The target is a type II toxin-antitoxin system HicB family antitoxin from Phyllobacteriaceae.

Target sequence: MRIEHVALIHRLEDRRFRVSFPDVPQCIGTGGTPRRAVRSGRAALRKHIDSCVRRGSQLPVRSCFGPDIGDAFAMVFIAVECRERGGPTDGDPRTR

Starting nanobody, numbered sequentially along the chain: EVQLVESGGGLVQPGGSLRLSCAASDYTFSDYAMGWYRQAPGKGREFVAAILRSGSTYYADSVKGRFTISRDNSKNTVYLQMNSLRAEDTAVYYCAAHNVARGFSQYWGQGTQVTVSS

Here is the predicted structure of the unmutated complex.
């Protein structure tokens, strides 16, 4: 299952970048380039989603309205692949 | 490579309207997050509006309720409808495309001037 969330990229005063997710505020990525910050943020999102699935917690939902956005460097769409318990698991190596 | 071409800028009186267009040359246009940014003289570039692959839209607080972003994937074009224009909206408006599926790809148009003056 593919899960996608909007992400904001901000340039920090120390010339690093931060990736944040308005709908998943606990997920933050950082890096010295936008690419590294996105990679960091995707990993945080993946870890959070995997944790939600394992606990049976509700996955983050998108808001009906867009977030307020200040001086964002960029707005992007970040996706992670997720295997749900009892969902499409064709070829799941954990069950074989 | 994505090439972006903006159009629709011009001179308009306060309270007037303009519609900006941004045509993209890449047939994979639907895979990009599209946005508008602006830069006033002597200031940094600031975010204006974005539209994601899903169709979800986002706006800077300064333009909420006045500007509307939309996209037409069959024409590879993004639009910015600007209503109730104010002098502080005067800037060069840039279209941008972002894709993060394989790292970070960012493309910019060359800009179109919007001037709001009496």
């Amino acid at each position: 299952m593919r899960i996608e969330h909007v992400a904001l990229i901000h340039r920090l005063e120390d010339r690093r970048f931060r990736v944040s997710f308005p709908d998943v505020p606990q997920c933050i990525g950082t890096g010295g380039t936008p690419r590294r910050a996105v990679r960091s943020g995707r990993a945080a999102l993946r870890k959070h989603i995997d944790s939600c699935v394992r606990r049976g917690s509700q996955l983050p939902v998108r808001s009906c309205f867009g977030p307020d956005i200040g001086d964002a460097f960029a707005m992007v769409f970040i996706a992670v692949e997720c295997r749900e318990r009892g969902g499409p698991t064709d070829g799941d190596p954990r069950t074989r | 490579e994505v090439q972006l071409v903006e159009s629709g800028g011009g001179l308009v009186q306060p309270g007037g309207s303009l519609r900006l267009s941004c045509a993209a040359s890449d047939y994979t246009f639907s895979d990009y997050a599209m946005g508008w940014y602006r830069q006033a003289p002597g200031k940094g570039r600031e975010f204006v509006a974005a539209i994601l692959r899903s169709g979800s839209t986002y706006y800077a607080d300064s333009v909420k309720g006045r500007f509307t972003i939309s996209r037409d994937n069959s024409k590879n074009t993004v639009y910015l409808q600007m209503n109730s224009l104010r002098a502080e909206d005067t800037a060069v408006y840039y279209c941008a495309a972002h894709n993060v599926a394989r790292g970070f790809s960012q493309y910019w148009g060359q800009g179109t001037q919007v001037t709001v003056s009496s």

All structures and binding effects described here come from prediction rather than measurement.

### Trial 1: N99R

N99R is likely a major setback for predicted binding. N99, in the binder's CDR3, has no steady contact with the target, and with arginine there the complex cannot be placed reliably. Lost contacts don't explain this. A long, positive side chain may disturb the shape of the loop, so the starting design remains the parent.

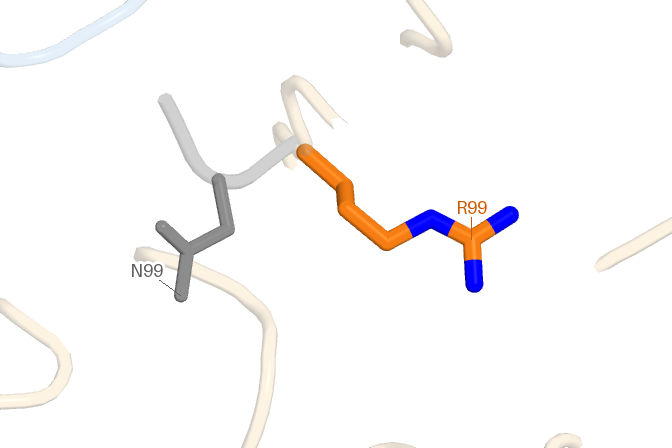
N99R, with no target residue near enough to draw; close-ups show the old side chain in gray, the new one in orange and target residues in blue. These views use one predicted model apiece and draw its polar contacts as dashes; the text goes by what most predictions agree on, which may be fewer bonds.

### Trial 2: Y58R

For the Y58R variant, the predicted strength of binding shrinks sharply. The binder's Y58, in CDR2, rests against V6 and M75 on the target's strands, while the arginine variant finds no convincing binding mode. Trading an aromatic ring for a flexible, charged side chain plausibly suits these nonpolar partners poorly.

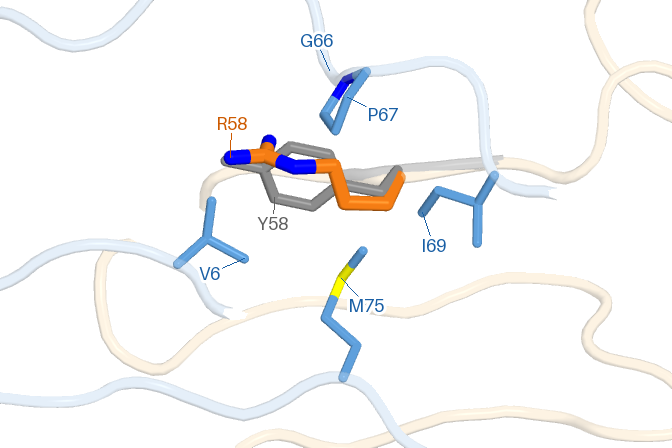
Y58R laid onto the parent's pose, with target V6, G66, P67, I69 and M75.

### Trial 3: F104Y

For the F104Y variant, binding to the target probably deteriorates a great deal. F104 in CDR3 nestles among the target's strand residues I9 and F73 and helix residues P34 and R35. Tyrosine adds only a hydroxyl, yet the model no longer settles on a complex. The site may have neither room nor a hydrogen-bonding partner for that polar tip.

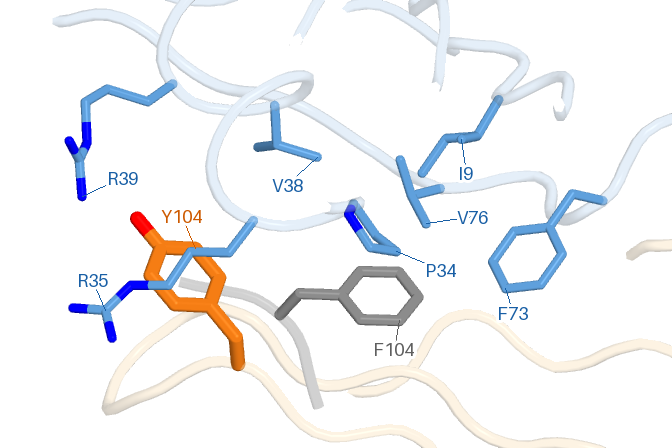
F104Y overlaid on the parent's pose, among target residues including I9, P34, R35 and F73.

### Trial 4: F104N

F104N is likely a severe setback in the model. Asparagine replaces the ring that contacts the target's I9, P34, R35 and F73 with a short polar amide, and the docking becomes uncertain. Together with the tyrosine result, this suggests a site that needs a sizeable, fully nonpolar side chain.

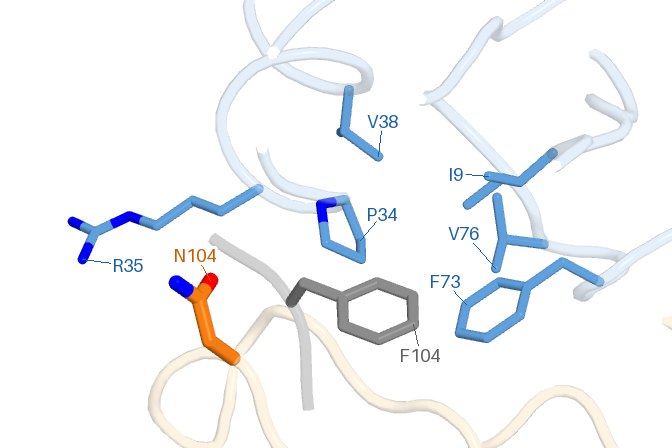
F104N placed on the parent's pose, with target I9, P34, R35, V38, F73 and V76.

### Trial 5: Y58L

For the Y58L variant, the computed strength of binding shrinks. Leucine is hydrophobic and might seem a fair partner for the target's V6 and M75, which the tyrosine touches, but no dependable pose emerges. The loss is milder than with arginine. Nonpolar character may help here, though apparently not enough to replace a broad, flat ring.

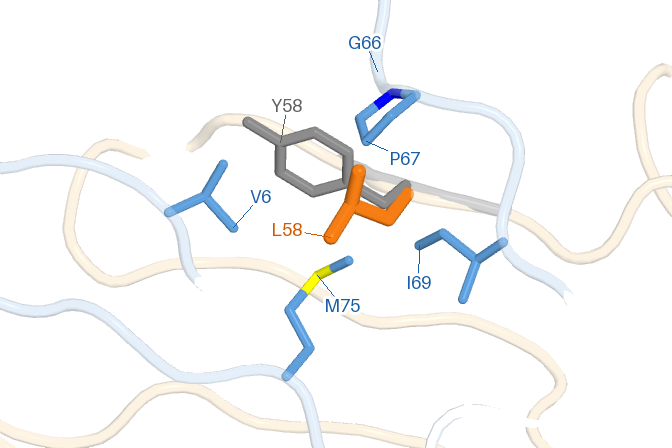
Y58L superimposed on the parent's pose, near target V6, G66, P67, I69 and M75.

### Trial 6: A50S

For the A50S variant, binding probably deteriorates badly. The methyl group of A50, at the start of CDR2, lies against the target's M75. With serine, the model cannot say where the binder sits. A hydroxyl buried beside methionine would give up its water with little in return, which may explain why so small a mutation costs so much.

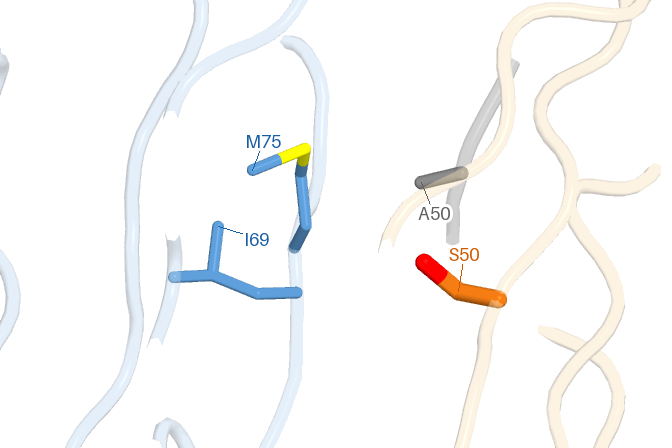
A50S beside target I69 and M75.

### Trial 7: G103D

G103D is likely a setback for modelled binding. G103 in CDR3 only grazes R35 and V38 on the target's helix. Aspartate could in principle pair with that arginine, but the variant gives no trustworthy complex. Glycine may be needed because it takes little space or allows an unusual backbone turn just ahead of the binder's F104.

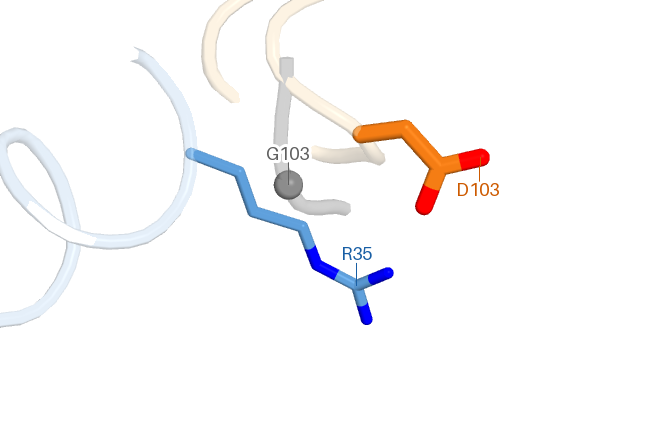
G103D laid onto the parent's pose, next to target R35.

### Trial 8: H98I

For the H98I variant, the expected strength of binding shrinks. H98 in CDR3 contacts the target's strand residues A74 and V76, and the isoleucine variant lacks a well-defined pose. Although both partners are nonpolar, extra hydrophobicity does not help. Isoleucine's branched shape may fit poorly, or the position may prefer a polar group.

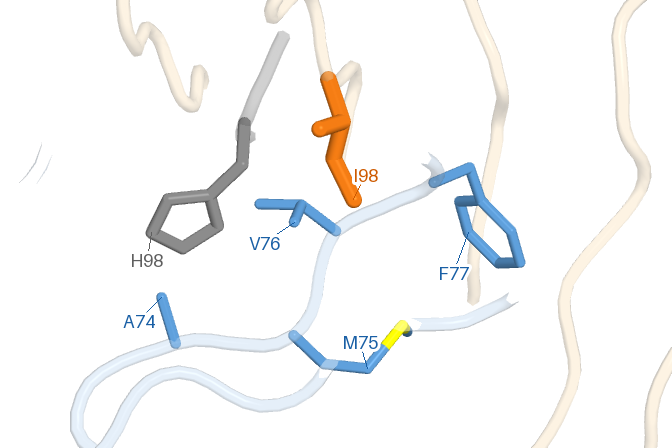
H98I with target A74, M75, V76 and F77.

### Trial 9: L52Y

For the L52Y variant, binding probably deteriorates steeply. L52 in CDR2 sits against V6 and F77 on the target's strands, and tyrosine leaves the arrangement of the two proteins unresolved. A longer, stiffer side chain with a polar end may be too much for a space that leucine already fills.

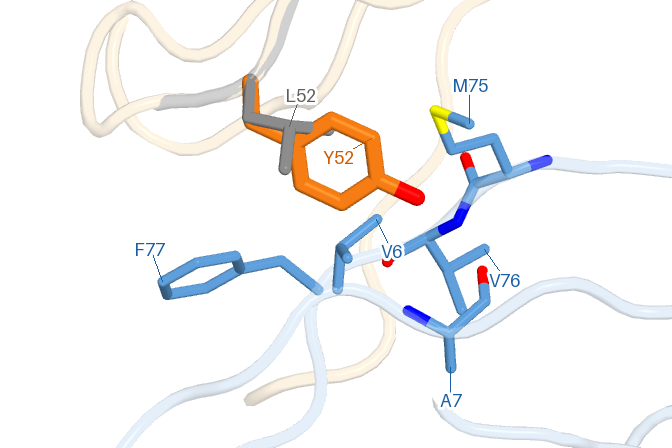
L52Y overlaid on the parent's pose, with target V6, A7, M75, V76 and F77.

### Trial 10: A50F

A50F is likely a setback, according to the prediction. Phenylalanine puts a full ring where the binder's alanine meets the target's M75, and no credible pose results. The penalty is smaller than for serine. One reading is that this spot objects to both polarity and bulk, leaving a small nonpolar residue as the best fit.

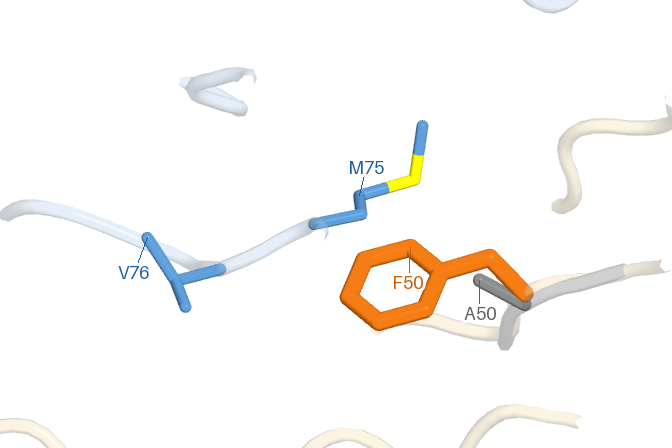
A50F placed on the parent's pose, by target M75 and V76.

### Trial 11: A33D

For the A33D variant, the predicted strength of binding grows. A33 in CDR1 hardly reaches the target's M75 and V76. Aspartate extends far enough to lie against V76 and F77, and it forms a hydrogen bond with the F77 backbone.

Even a strand with hydrophobic side chains has polar backbone groups, and a short carboxylate can accept a hydrogen bond from an exposed amide. That probably accounts for the gain. A33D is carried forward in the new parent.

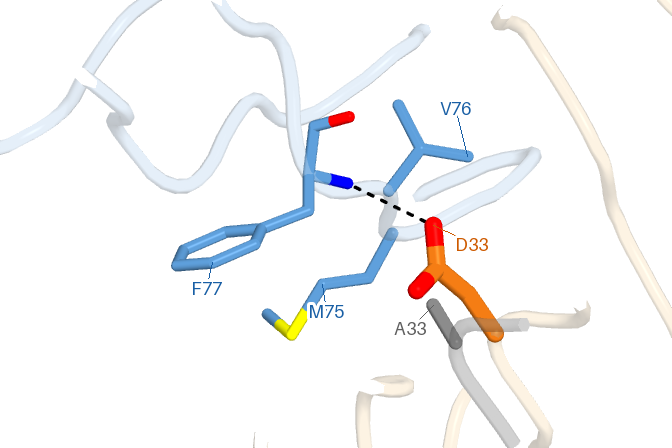
A33D alongside target M75, V76 and F77.

### Trial 12: H98D

For the H98D variant, binding to the target probably improves. Histidine touched the target's A74 and V76, whereas aspartate touches only V76, so the local contacts don't explain the gain.

The whole pose shifts, however. In the binder's framework, Y37 picks up the target's I69, and F47 moves from I69 to G66. The binder's A50 gains the target's F77, while Y58 leaves the target's V6 and V100 leaves its V38. Perhaps a short polar side chain lets the binder settle in a way that histidine does not. The parent now carries A33D and H98D.

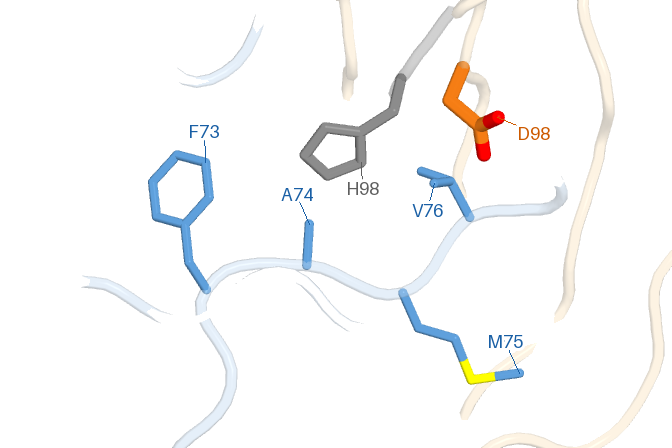
H98D with target F73, A74, M75 and V76.

### Trial 13: Y58L

Y58L is likely a setback on this parent too, as modelled. In the shifted pose, the binder's Y58 hydrogen-bonds to the target's E4 and R62 and lies against R62, F65 and F77. Leucine keeps contact with R62 and F77 but loses F65 and the hydrogen bonds.

Elsewhere, the binder's V100 regains the target's V38, and D98 loses V76. Leucine probably covers too little of the surface between the target's strands and loop, so the parent keeps its tyrosine.

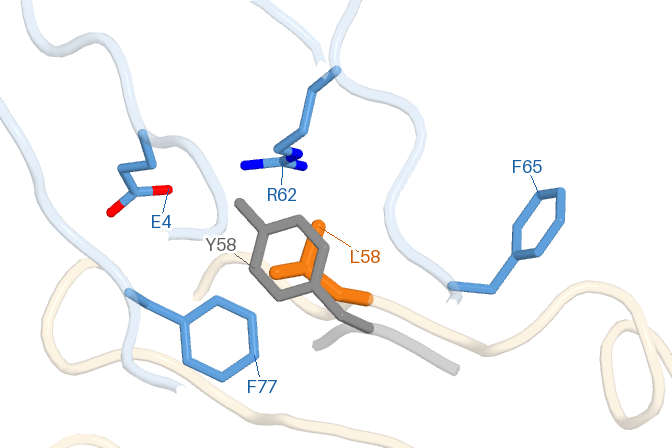
Y58L among target E4, R62, F65 and F77.

### Trial 14: G103P

For the G103P variant, the computed strength of binding shrinks drastically. The binder's glycine only brushes the target's R35 and V38, yet proline leaves the complex without a reliable pose. Proline restricts the backbone and removes its amide hydrogen. Since aspartate also fares poorly, this part of CDR3 probably depends on glycine's flexibility or small size.

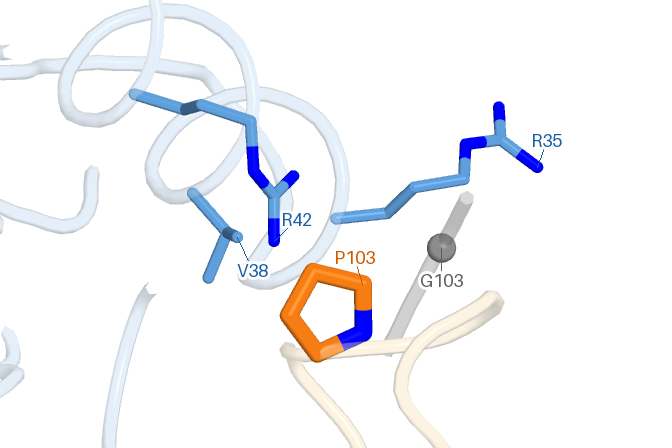
G103P superimposed on the parent's pose, near target R35, V38 and R42.

### Trial 15: V100T

For the V100T variant, predicted binding persists essentially unchanged. V100 in CDR3 touches the target's V76 and hydrogen-bonds through its backbone to R42. Threonine, similar in shape, keeps both interactions and adds side-chain hydrogen bonds to R42 and the target's F77 backbone. The binder's F104 also gains the target's V38 and V76.

The new hydrogen bonds may only repay the cost of taking a hydroxyl out of water. The parent keeps valine.

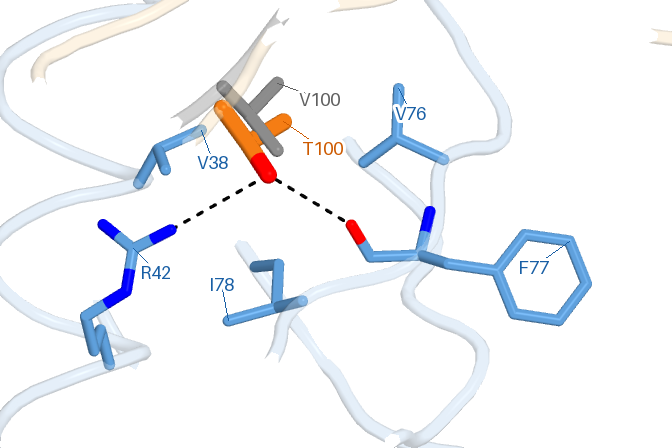
V100T with target V38, R42, V76, F77 and I78.

### Trial 16: Y58W

Y58W is likely an improvement in predicted binding. Tryptophan gives up the tyrosine's hydrogen bonds to the target's E4 and R62, along with its F65 contact, and spreads across E4, H5, R62 and F77. New hydrogen bonds also run from the backbone of binder T57 to target R62, and from that of binder R102 to target R35.

Given the losses with leucine and arginine, a broad aromatic face seems to matter more here than the tyrosine hydroxyl. Y58W joins A33D and H98D in the parent.

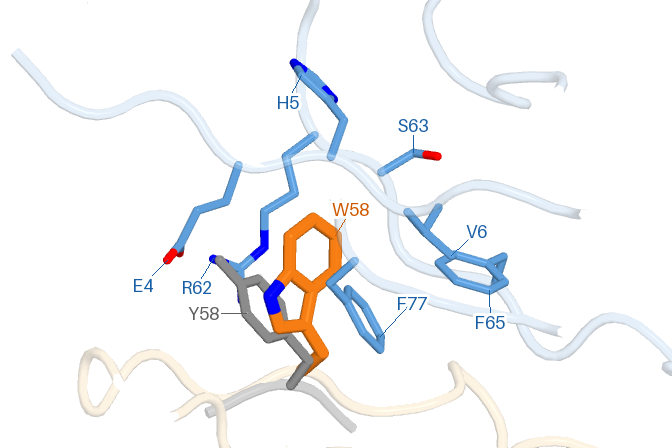
Y58W among target residues including E4, H5, R62, F65 and F77.

### Trial 17: V100T

For the V100T variant of this parent, the modelled strength of binding stays about level. Threonine preserves valine's contact with the target's V76 and its backbone bond to R42. It also reaches the target's V38 and hydrogen-bonds to R42 and the F77 backbone.

The binder's Y37 gains a hydrogen bond to the target's M75 backbone and F104 gains V38 and V76, but R102 loses its bond to the target's R35. Again, a richer set of contacts brings no clear benefit, and valine stays.

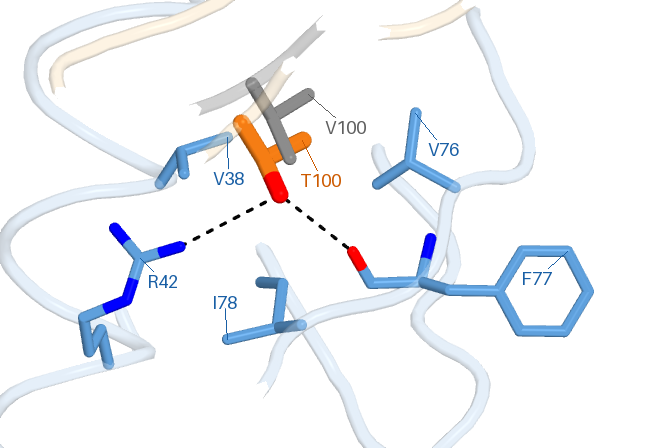
V100T beside target V38, R42, V76, F77 and I78.

### Trial 18: S56K

For the S56K variant, binding probably deteriorates by a wide margin. S56 in CDR2 hydrogen-bonds to the target's E4. Lysine lies against E4 and forms a salt bridge with it, but also brings its positive charge close to the target's R62. The backbone bond from binder T57 to R62 disappears.

Repulsion and that lost bond plausibly outweigh the salt bridge, so it pays to check a charged partner's neighbors. The parent keeps serine.

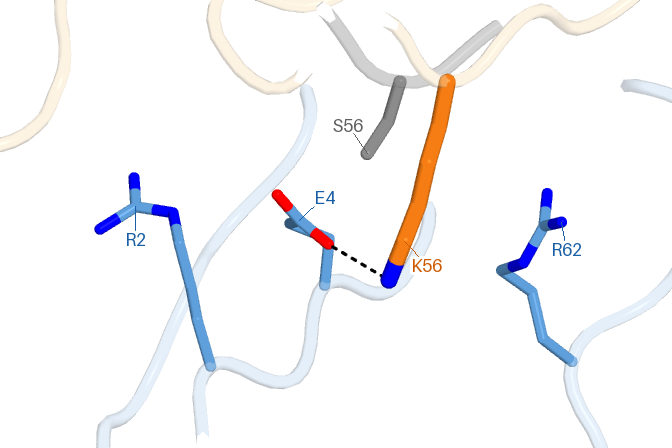
S56K with target R2, E4 and R62.

### The resulting design

The best design overall carries A33D, H98D and Y58W. It is predicted to bind far better than the starting nanobody, and its interface is modelled with confidence.

Final sequence: EVQLVESGGGLVQPGGSLRLSCAASDYTFSDYDMGWYRQAPGKGREFVAAILRSGSTWYADSVKGRFTISRDNSKNTVYLQMNSLRAEDTAVYYCAADNVARGFSQYWGQGTQVTVSS

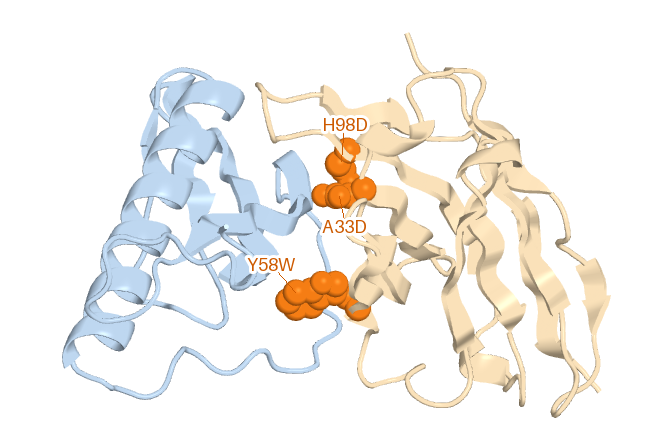
The whole final complex, with the target in pale blue, the binder in pale orange and the side chains that differ from the start as orange spheres.

### What this target wants

The predictions favor nonpolar cover for the target's strands. The binder's F47, A50, L52 and W58 all meet the target's F77, with F47 also reaching F65 and M75. Position 58 does best with a large aromatic ring, position 50 with small nonpolar alanine, and position 52 with leucine rather than tyrosine. In CDR3, F104 fits between the target's helix and strands and does best as phenylalanine, preceded by glycine at 103. Position 100, against the target's V76, accepts valine or threonine.

Short polar side chains are favored at particular spots. Aspartate helps at binder positions 33 and 98, although the D33 bond to the target's F77 backbone is not among the final model's steady contacts. The binder's S54 and S56 hydrogen-bond to the target's E4, while the backbones of T57, V100 and R102 engage the target's R62, R42 and R35, respectively.

The predictions argue against hydroxyls at binder positions 50 and 104, extra bulk at 50 and 52, and leucine or isoleucine in place of the rings at 58 and 98. They also disfavor the long positive side chains tried at 56, 58 and 99, even where a salt bridge forms.